Scientist: The target is a DUF1048 domain-containing protein from unclassified Bacillota, possibly just one domain of it, and the binder is an 87-residue minibinder.

The target sequence is: MVEELMNRYWDMAMESGPDLEGFVKRAAAGEFGPVSRADITAFLREVEAITIANIETKASEGGVFARMKDEVIQETRAQINELIEKYGEM

The starting binder is: PSNAEELREYVEELAREKREENPGLTKQQYVMLKVLMRINASIGVRVVRREGLEDDEDIIRLMEDLFPGDPEQIKRLAELVKRVAED

The predicted pose of the binder on its target:
């Protein structure tokens, strides 16, 4: 299920932009078939991991992004946790 | 549209230009480029607010750090970021 959600998210984000909350809302509404709250949680944790890895890679290049790395990672984690509270399992 | 919507739409436009300049990007690479560019725009807004930047040159210099691009694009980003930060 997580791989199916990832593939659908990448397709939709490519076409219309990386609207993660909009995607999760549609998944929870059943637009992609039966998706459990546990499935949504696992998907959101994978997106979190990929995003943080890319933040760390970008930050290693220096600049303002490097100076704000920890704050951006913390905000990313907080945003993911908020979505898990709304649509996943906490 | 709100200032935040205008900034988001312009960032999306710039991402599309980057994709056209680099047609070898995979779907996942392009999506992550868009995610990171949105994050950089958000960083710009937060730095302007936190540091109280009011001088256009200071904001332009900040945006040059966050977005490689031609001077007209950087100026437009700085203008949008300033408007969002004032909201």
């Amino acid at each position: 299920m997580v791989e199916e959600l990832m593939n659908r998210y990448w397709d939709m984000a490519m076409e219309s932009g990386p609207d993660l909350e909009g995607f999760v809302k549609r998944a929870a509404a059943g637009e992609f078939g039966p998706v459990s709250r546990a499935d949504i949680t696992a998907f959101l944790r994978e997106v979190e991991a990929i995003t943080i890895a890319n933040i760390e890679t970008k930050a290693s290049e220096g600049g303002v992004f490097a100076r704000m790395k920890d704050e951006v990672i913390q905000e990313t984690r907080a945003q993911i946790n908020e979505l898990i509270e709304k649509y996943g399992e906490m | 549209p709100s200032n935040a919507e205008e900034l988001r739409e312009y960032v999306e436009e710039l991402a599309r230009e980057k994709r056209e300049e680099n047609p070898g990007l995979t779907k996942q690479q392009y999506v992550m480029l868009k995610v990171l560019m949105r994050i950089n725009a958000s960083i710009g807004v937060r730095v302007v607010r936190r540091e109280g930047l009011e001088d256009d040159e200071d904001i332009i210099r900040l945006m040059e750090d966050l977005f490689p691009g031609d001077p007209e694009q950087i100026k437009r980003l700085a203008e949008l970021v300033k408007r969002v930060a004032e909201d």

Where does it sit?

Colleague: On a mostly helical site. The binder's second helix runs from the target's W10, M14 and loop residue P18, across I55, F65, M68 and V72, to the acidic E71 and E75. Its third helix meets the target's V64. Every structure and binding effect here is computed, and none is measured.

Scientist: Take the starting binder as the template. Does K34R hurt its predicted binding?

Colleague: Yes, it does. The binder's K34, in helix 2, hydrogen-bonds to the backbone of the target's A13 and M14 and rests against P18. With arginine, the complex has no reliable pose. The charge is the same, so the broader guanidinium group may fit poorly where lysine's compact tip meets the backbone.

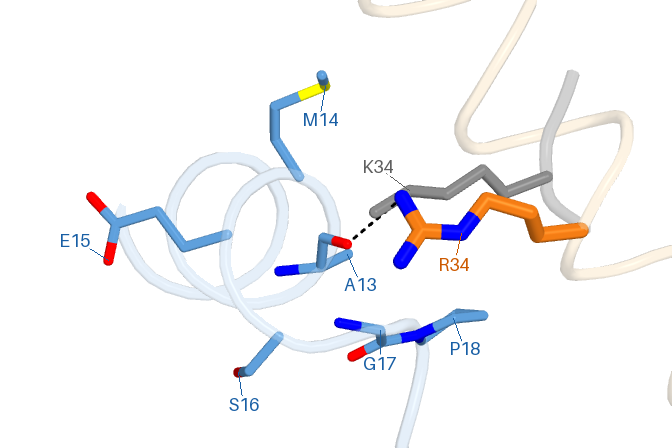
K34R, with the old side chain in gray, the new one in orange and the target's A13 through P18 in blue. Only one of the repeated predictions is pictured each time, with dashes for its possible hydrogen bonds; the text follows the consensus of the predictions, so the two can differ.

Scientist: Does K27P render the binder less effective in the predictions?

Colleague: Yes, less effective. K27, early in helix 2, lies against the target's W10 and M14 and forms a salt bridge with D11. The proline variant cannot be placed with confidence. Proline lacks both the charge and the reach, which probably costs those contacts.

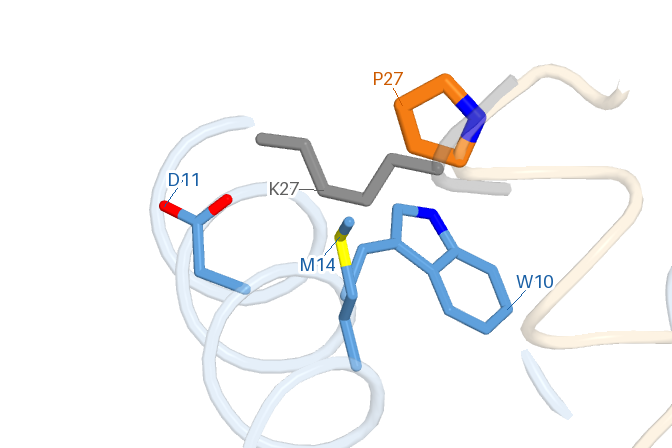
K27P laid onto the earlier design's pose, with the target's W10, D11 and M14.

Scientist: Describe the change in predicted affinity from R50E.

Colleague: It holds about steady, and the template stays. R50, late in helix 2, pairs with the target's E71, while glutamate makes no lasting contact. Elsewhere, the binder's M32 gains the target's T51 and its Q28 loses W10. Since even a charge reversal is tolerated, this salt bridge seems dispensable.

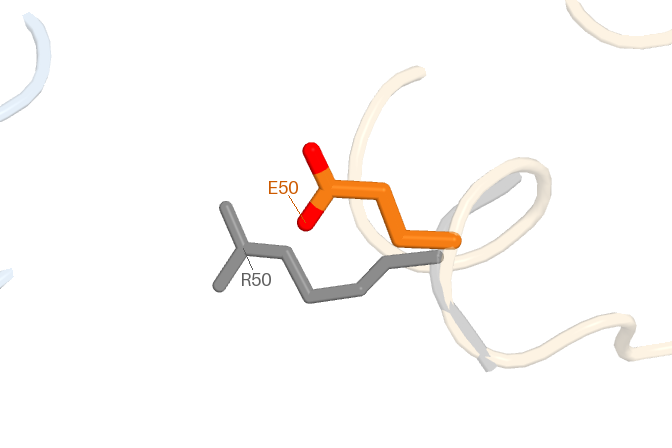
R50E, with the old binder laid onto the new pose and no target residue close enough to draw.

Scientist: Does R46Y hurt the modelled binding?

Colleague: Yes, badly. R46, a turn earlier in the same helix, forms salt bridges with the target's E71 and E75. Tyrosine leaves the binding mode uncertain. A neutral ring cannot balance those acids, so R46 looks like the positive charge that matters at this end.

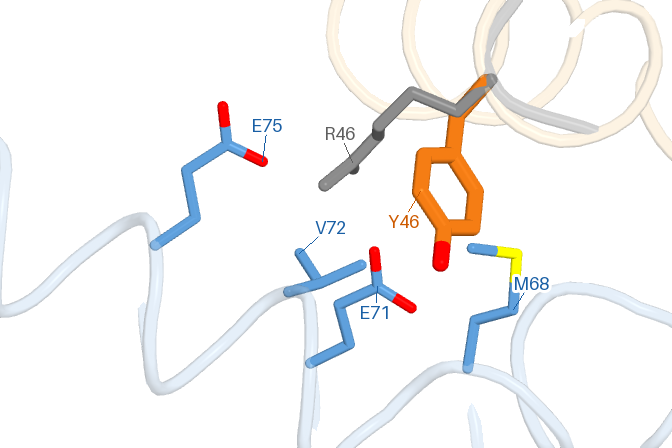
R46Y laid onto the earlier design's pose, with the target's M68, E71, V72 and E75.

Scientist: Does D65N make the binder less effective?

Colleague: Yes, it is predicted to bind less well. D65, in helix 3, sits against the target's V64, and no dependable pose emerges with asparagine. The two side chains are nearly the same size, which points to charge or hydrogen bonding, though the contact with valine doesn't explain the loss.

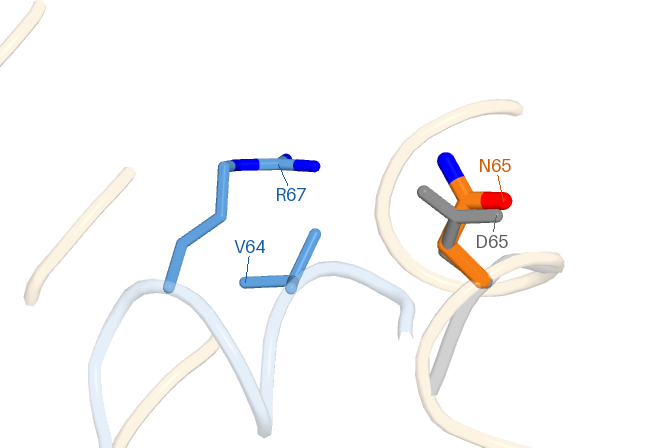
D65N laid onto the earlier design's pose, with the target's V64 and R67.

Scientist: How does predicted affinity change with K27I?

Colleague: It falls sharply. The lysine's contacts with the target's W10, D11 and M14 give way to an uncertain pose. Isoleucine offers a greasy surface but, like proline, cannot pair with D11. Both results suggest that hydrophobic contact alone is insufficient here.

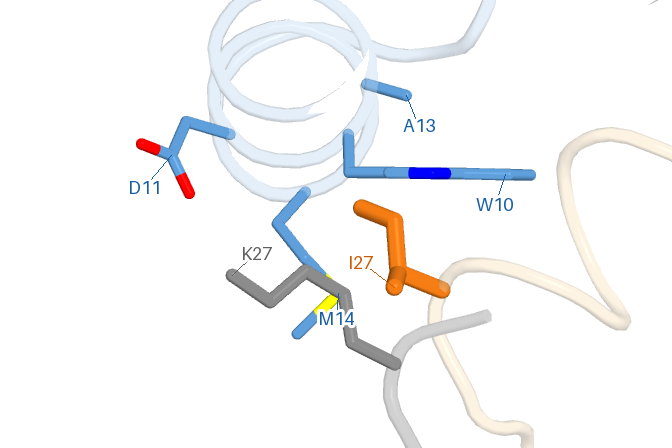
K27I with the target's W10, D11, A13 and M14.

Scientist: Is E12S expected to hurt binding?

Colleague: Yes, severely. The binder's E12, in helix 1, only grazes the target's loop at G17 and P18, yet the serine variant has no trustworthy pose. So light a contact doesn't account for that. Serine favors helices less than glutamate does, so the cost may lie within the binder.

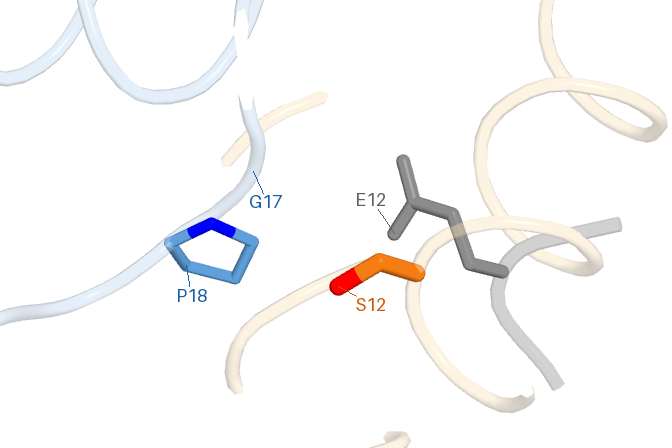
E12S with the target's G17 and P18.

Scientist: Does L62R leave the binder less effective, as modelled?

Colleague: Yes, far less. L62, in helix 3, just brushes the target's V64, and with arginine the docking becomes unreliable. Leucine may help hold the binder's helices together, and a long, charged replacement could disturb that as well as suit valine poorly.

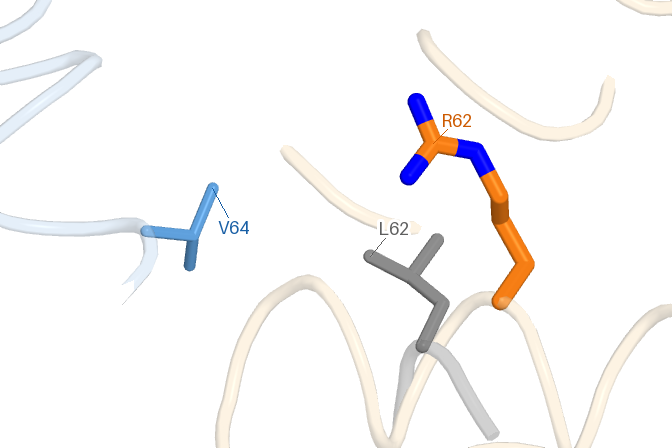
L62R with the target's V64.

Scientist: Describe what R19G does to predicted affinity.

Colleague: It drops steeply. The binder's R19, in helix 1, makes only glancing contact with the target's M14, and the glycine variant settles into no clear pose. Glycine removes the side chain and loosens helices, a likelier cause than the loss of that contact.

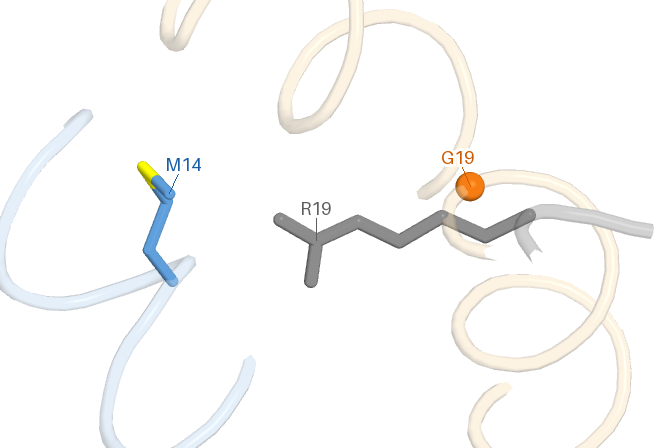
R19G with the target's M14.

Scientist: Does I43F hurt binding in the predictions?

Colleague: Yes, it hurts. I43, in helix 2, nestles against the target's F65, M68 and V72. Phenylalanine is hydrophobic too, but gives no convincing pose. Its rigid ring is probably too bulky for this patch.

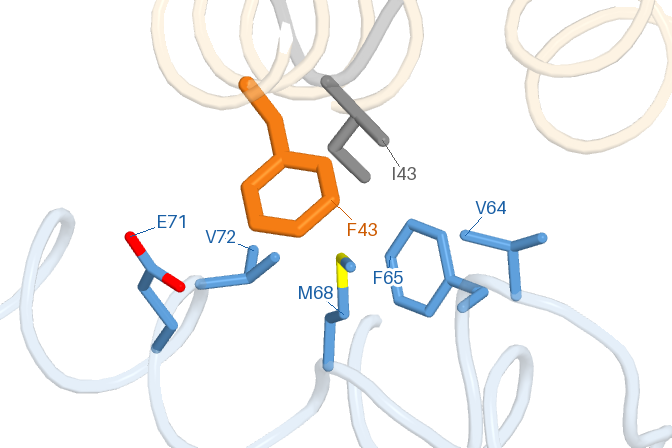
I43F with the target's V64, F65, M68, E71 and V72.

Scientist: Does I43L render the binder less effective?

Colleague: No, it is predicted to be far more effective, and this variant becomes the template. Leucine meets the same target residues, F65, M68 and V72. Elsewhere, the binder's Q28 now packs against I50, M32 against T51, and K34 against M14. Leucine has isoleucine's volume but branches farther from the backbone and favors helices more. It plausibly lets the whole helix seat better, without phenylalanine's bulk.

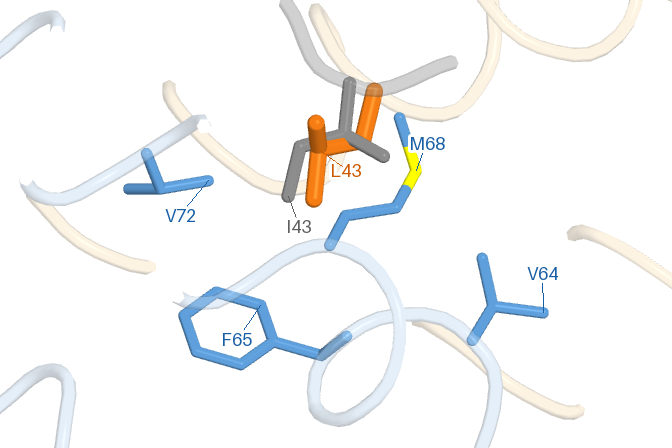
I43L with the target's V64, F65, M68 and V72.

Scientist: On that template, how does N40S change predicted affinity?

Colleague: It rises, so the template now carries I43L/N40S. In the I43L background, N40 of helix 2 only skims the target's K58 and F65, and serine does the same. The contacts don't explain the gain. Perhaps a smaller polar group is easier to accommodate beside the hydrophobic patch.

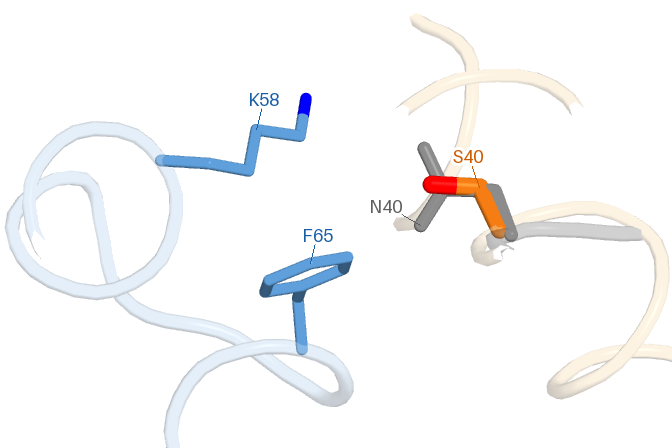
N40S with the target's K58 and F65.

Scientist: Does K27R hurt the computed binding?

Colleague: No, it is essentially unchanged, and the template keeps lysine. Arginine preserves the salt bridge to the target's D11 and the contact with M14, while adding packing on W10 and a hydrogen bond to N7. Those additions bring no clear benefit. Set beside proline and isoleucine, this suggests that a long, positive side chain is what counts.

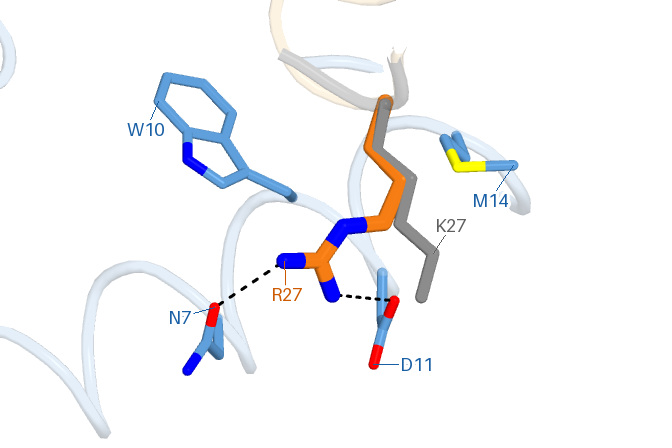
K27R with the target's N7, W10, D11 and M14.

Scientist: Does R19I make the binder less effective?

Colleague: No, it is predicted to be about equally effective, and the template stays. Arginine's faint touch on the target's M14 disappears, with no steady contact in its place. Neither that touch nor the charge seems necessary. This fits the idea that glycine's problem is flexibility, although that step uses the earlier template.

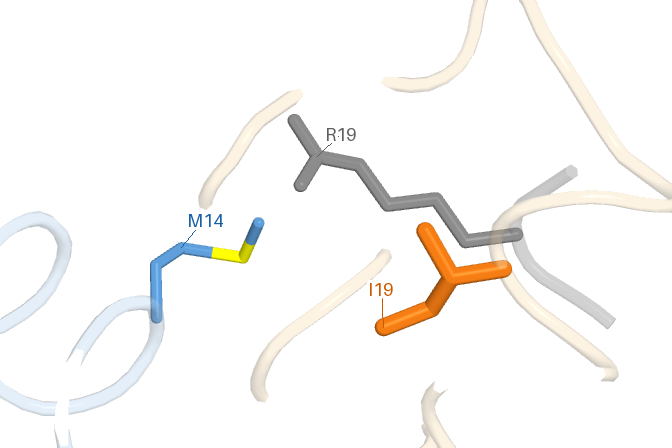
R19I with the target's M14.

Scientist: Describe the change in predicted affinity from L36Y.

Colleague: It falls. L36, midway along helix 2, lies against the target's N54 and I55, whereas tyrosine lies against K58 and F65. The binder's M32 also gains a backbone hydrogen bond to N54 and loses its contact with T51. The ring apparently cannot take leucine's place, and its new partners don't make up for it.

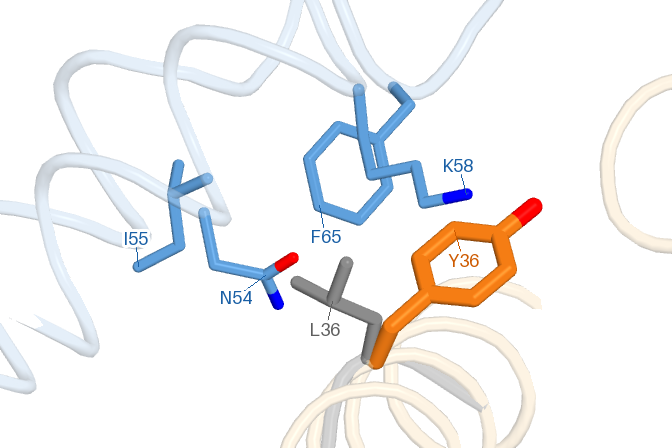
L36Y with the target's N54, I55, K58 and F65.

Scientist: Does D65W hurt predicted binding?

Colleague: Yes, greatly. In this template, D65 packs against the target's G63 and V64 and hydrogen-bonds to the V64 backbone. Tryptophan instead meets M68 and makes a backbone hydrogen bond with R67. The binder's L36 gains F65, and its I39 and S42 reach E75, but Q28 loses W10 and I50, and I39 loses I55. The binder seems to shift off its seat. Since asparagine is also unfavorable, the small carboxylate may be what anchors this loop.

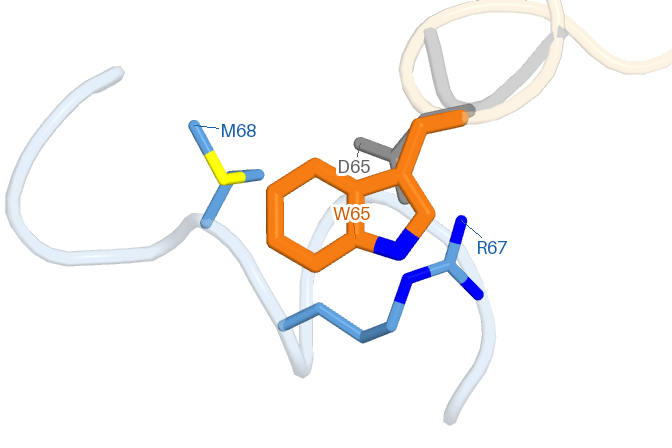
D65W, with the old binder laid onto the new pose, and the target's R67 and M68.

Scientist: Which design comes out best overall?

Colleague: The one with I43L/N40S. It has a confidently modelled interface and is predicted to bind far better than the starting binder.

Its sequence is: PSNAEELREYVEELAREKREENPGLTKQQYVMLKVLMRISASLGVRVVRREGLEDDEDIIRLMEDLFPGDPEQIKRLAELVKRVAED

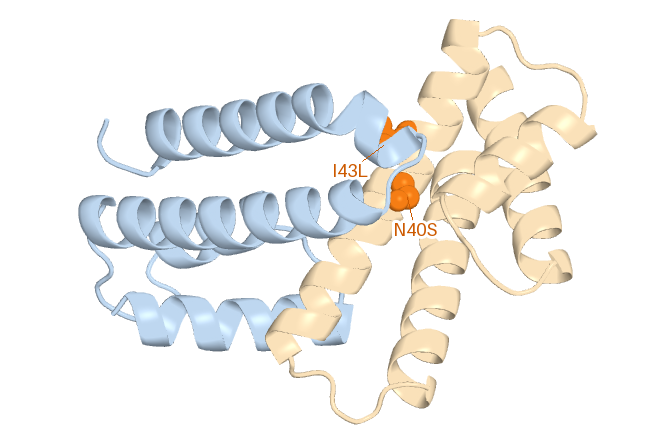
The final complex, with the target in pale blue, the binder in pale orange and the side chains changed by I43L/N40S as orange spheres.

Scientist: So what does this target want from a binder?

Colleague: The predictions favor a helix with closely fitting aliphatic side chains in the middle and positive charges toward both ends. Leucine at binder position 43 suits the target's F65, M68 and V72, and leucine at 36 suits N54 and I55, with a small serine nearby at 40. The binder's Q28, Y30, V31, M32, V35, R38, I39 and V47 complete this face, though no step tests them.

They also favor lysine or arginine at 27 for the target's D11, lysine at 34 for the backbone of A13 and M14, and arginine at 46 for E71 and E75. Position 50 is more forgiving. In helix 3, D65 and L62 are preferred, joining L66 against the target's V64.

The changes they disfavor are aromatic rings at 36, 43, 46 or 65, loss of charge at 27 or 65, and arginine at 34 or 62. Serine at 12 and glycine at 19 are also best avoided, even though those positions hardly reach the target.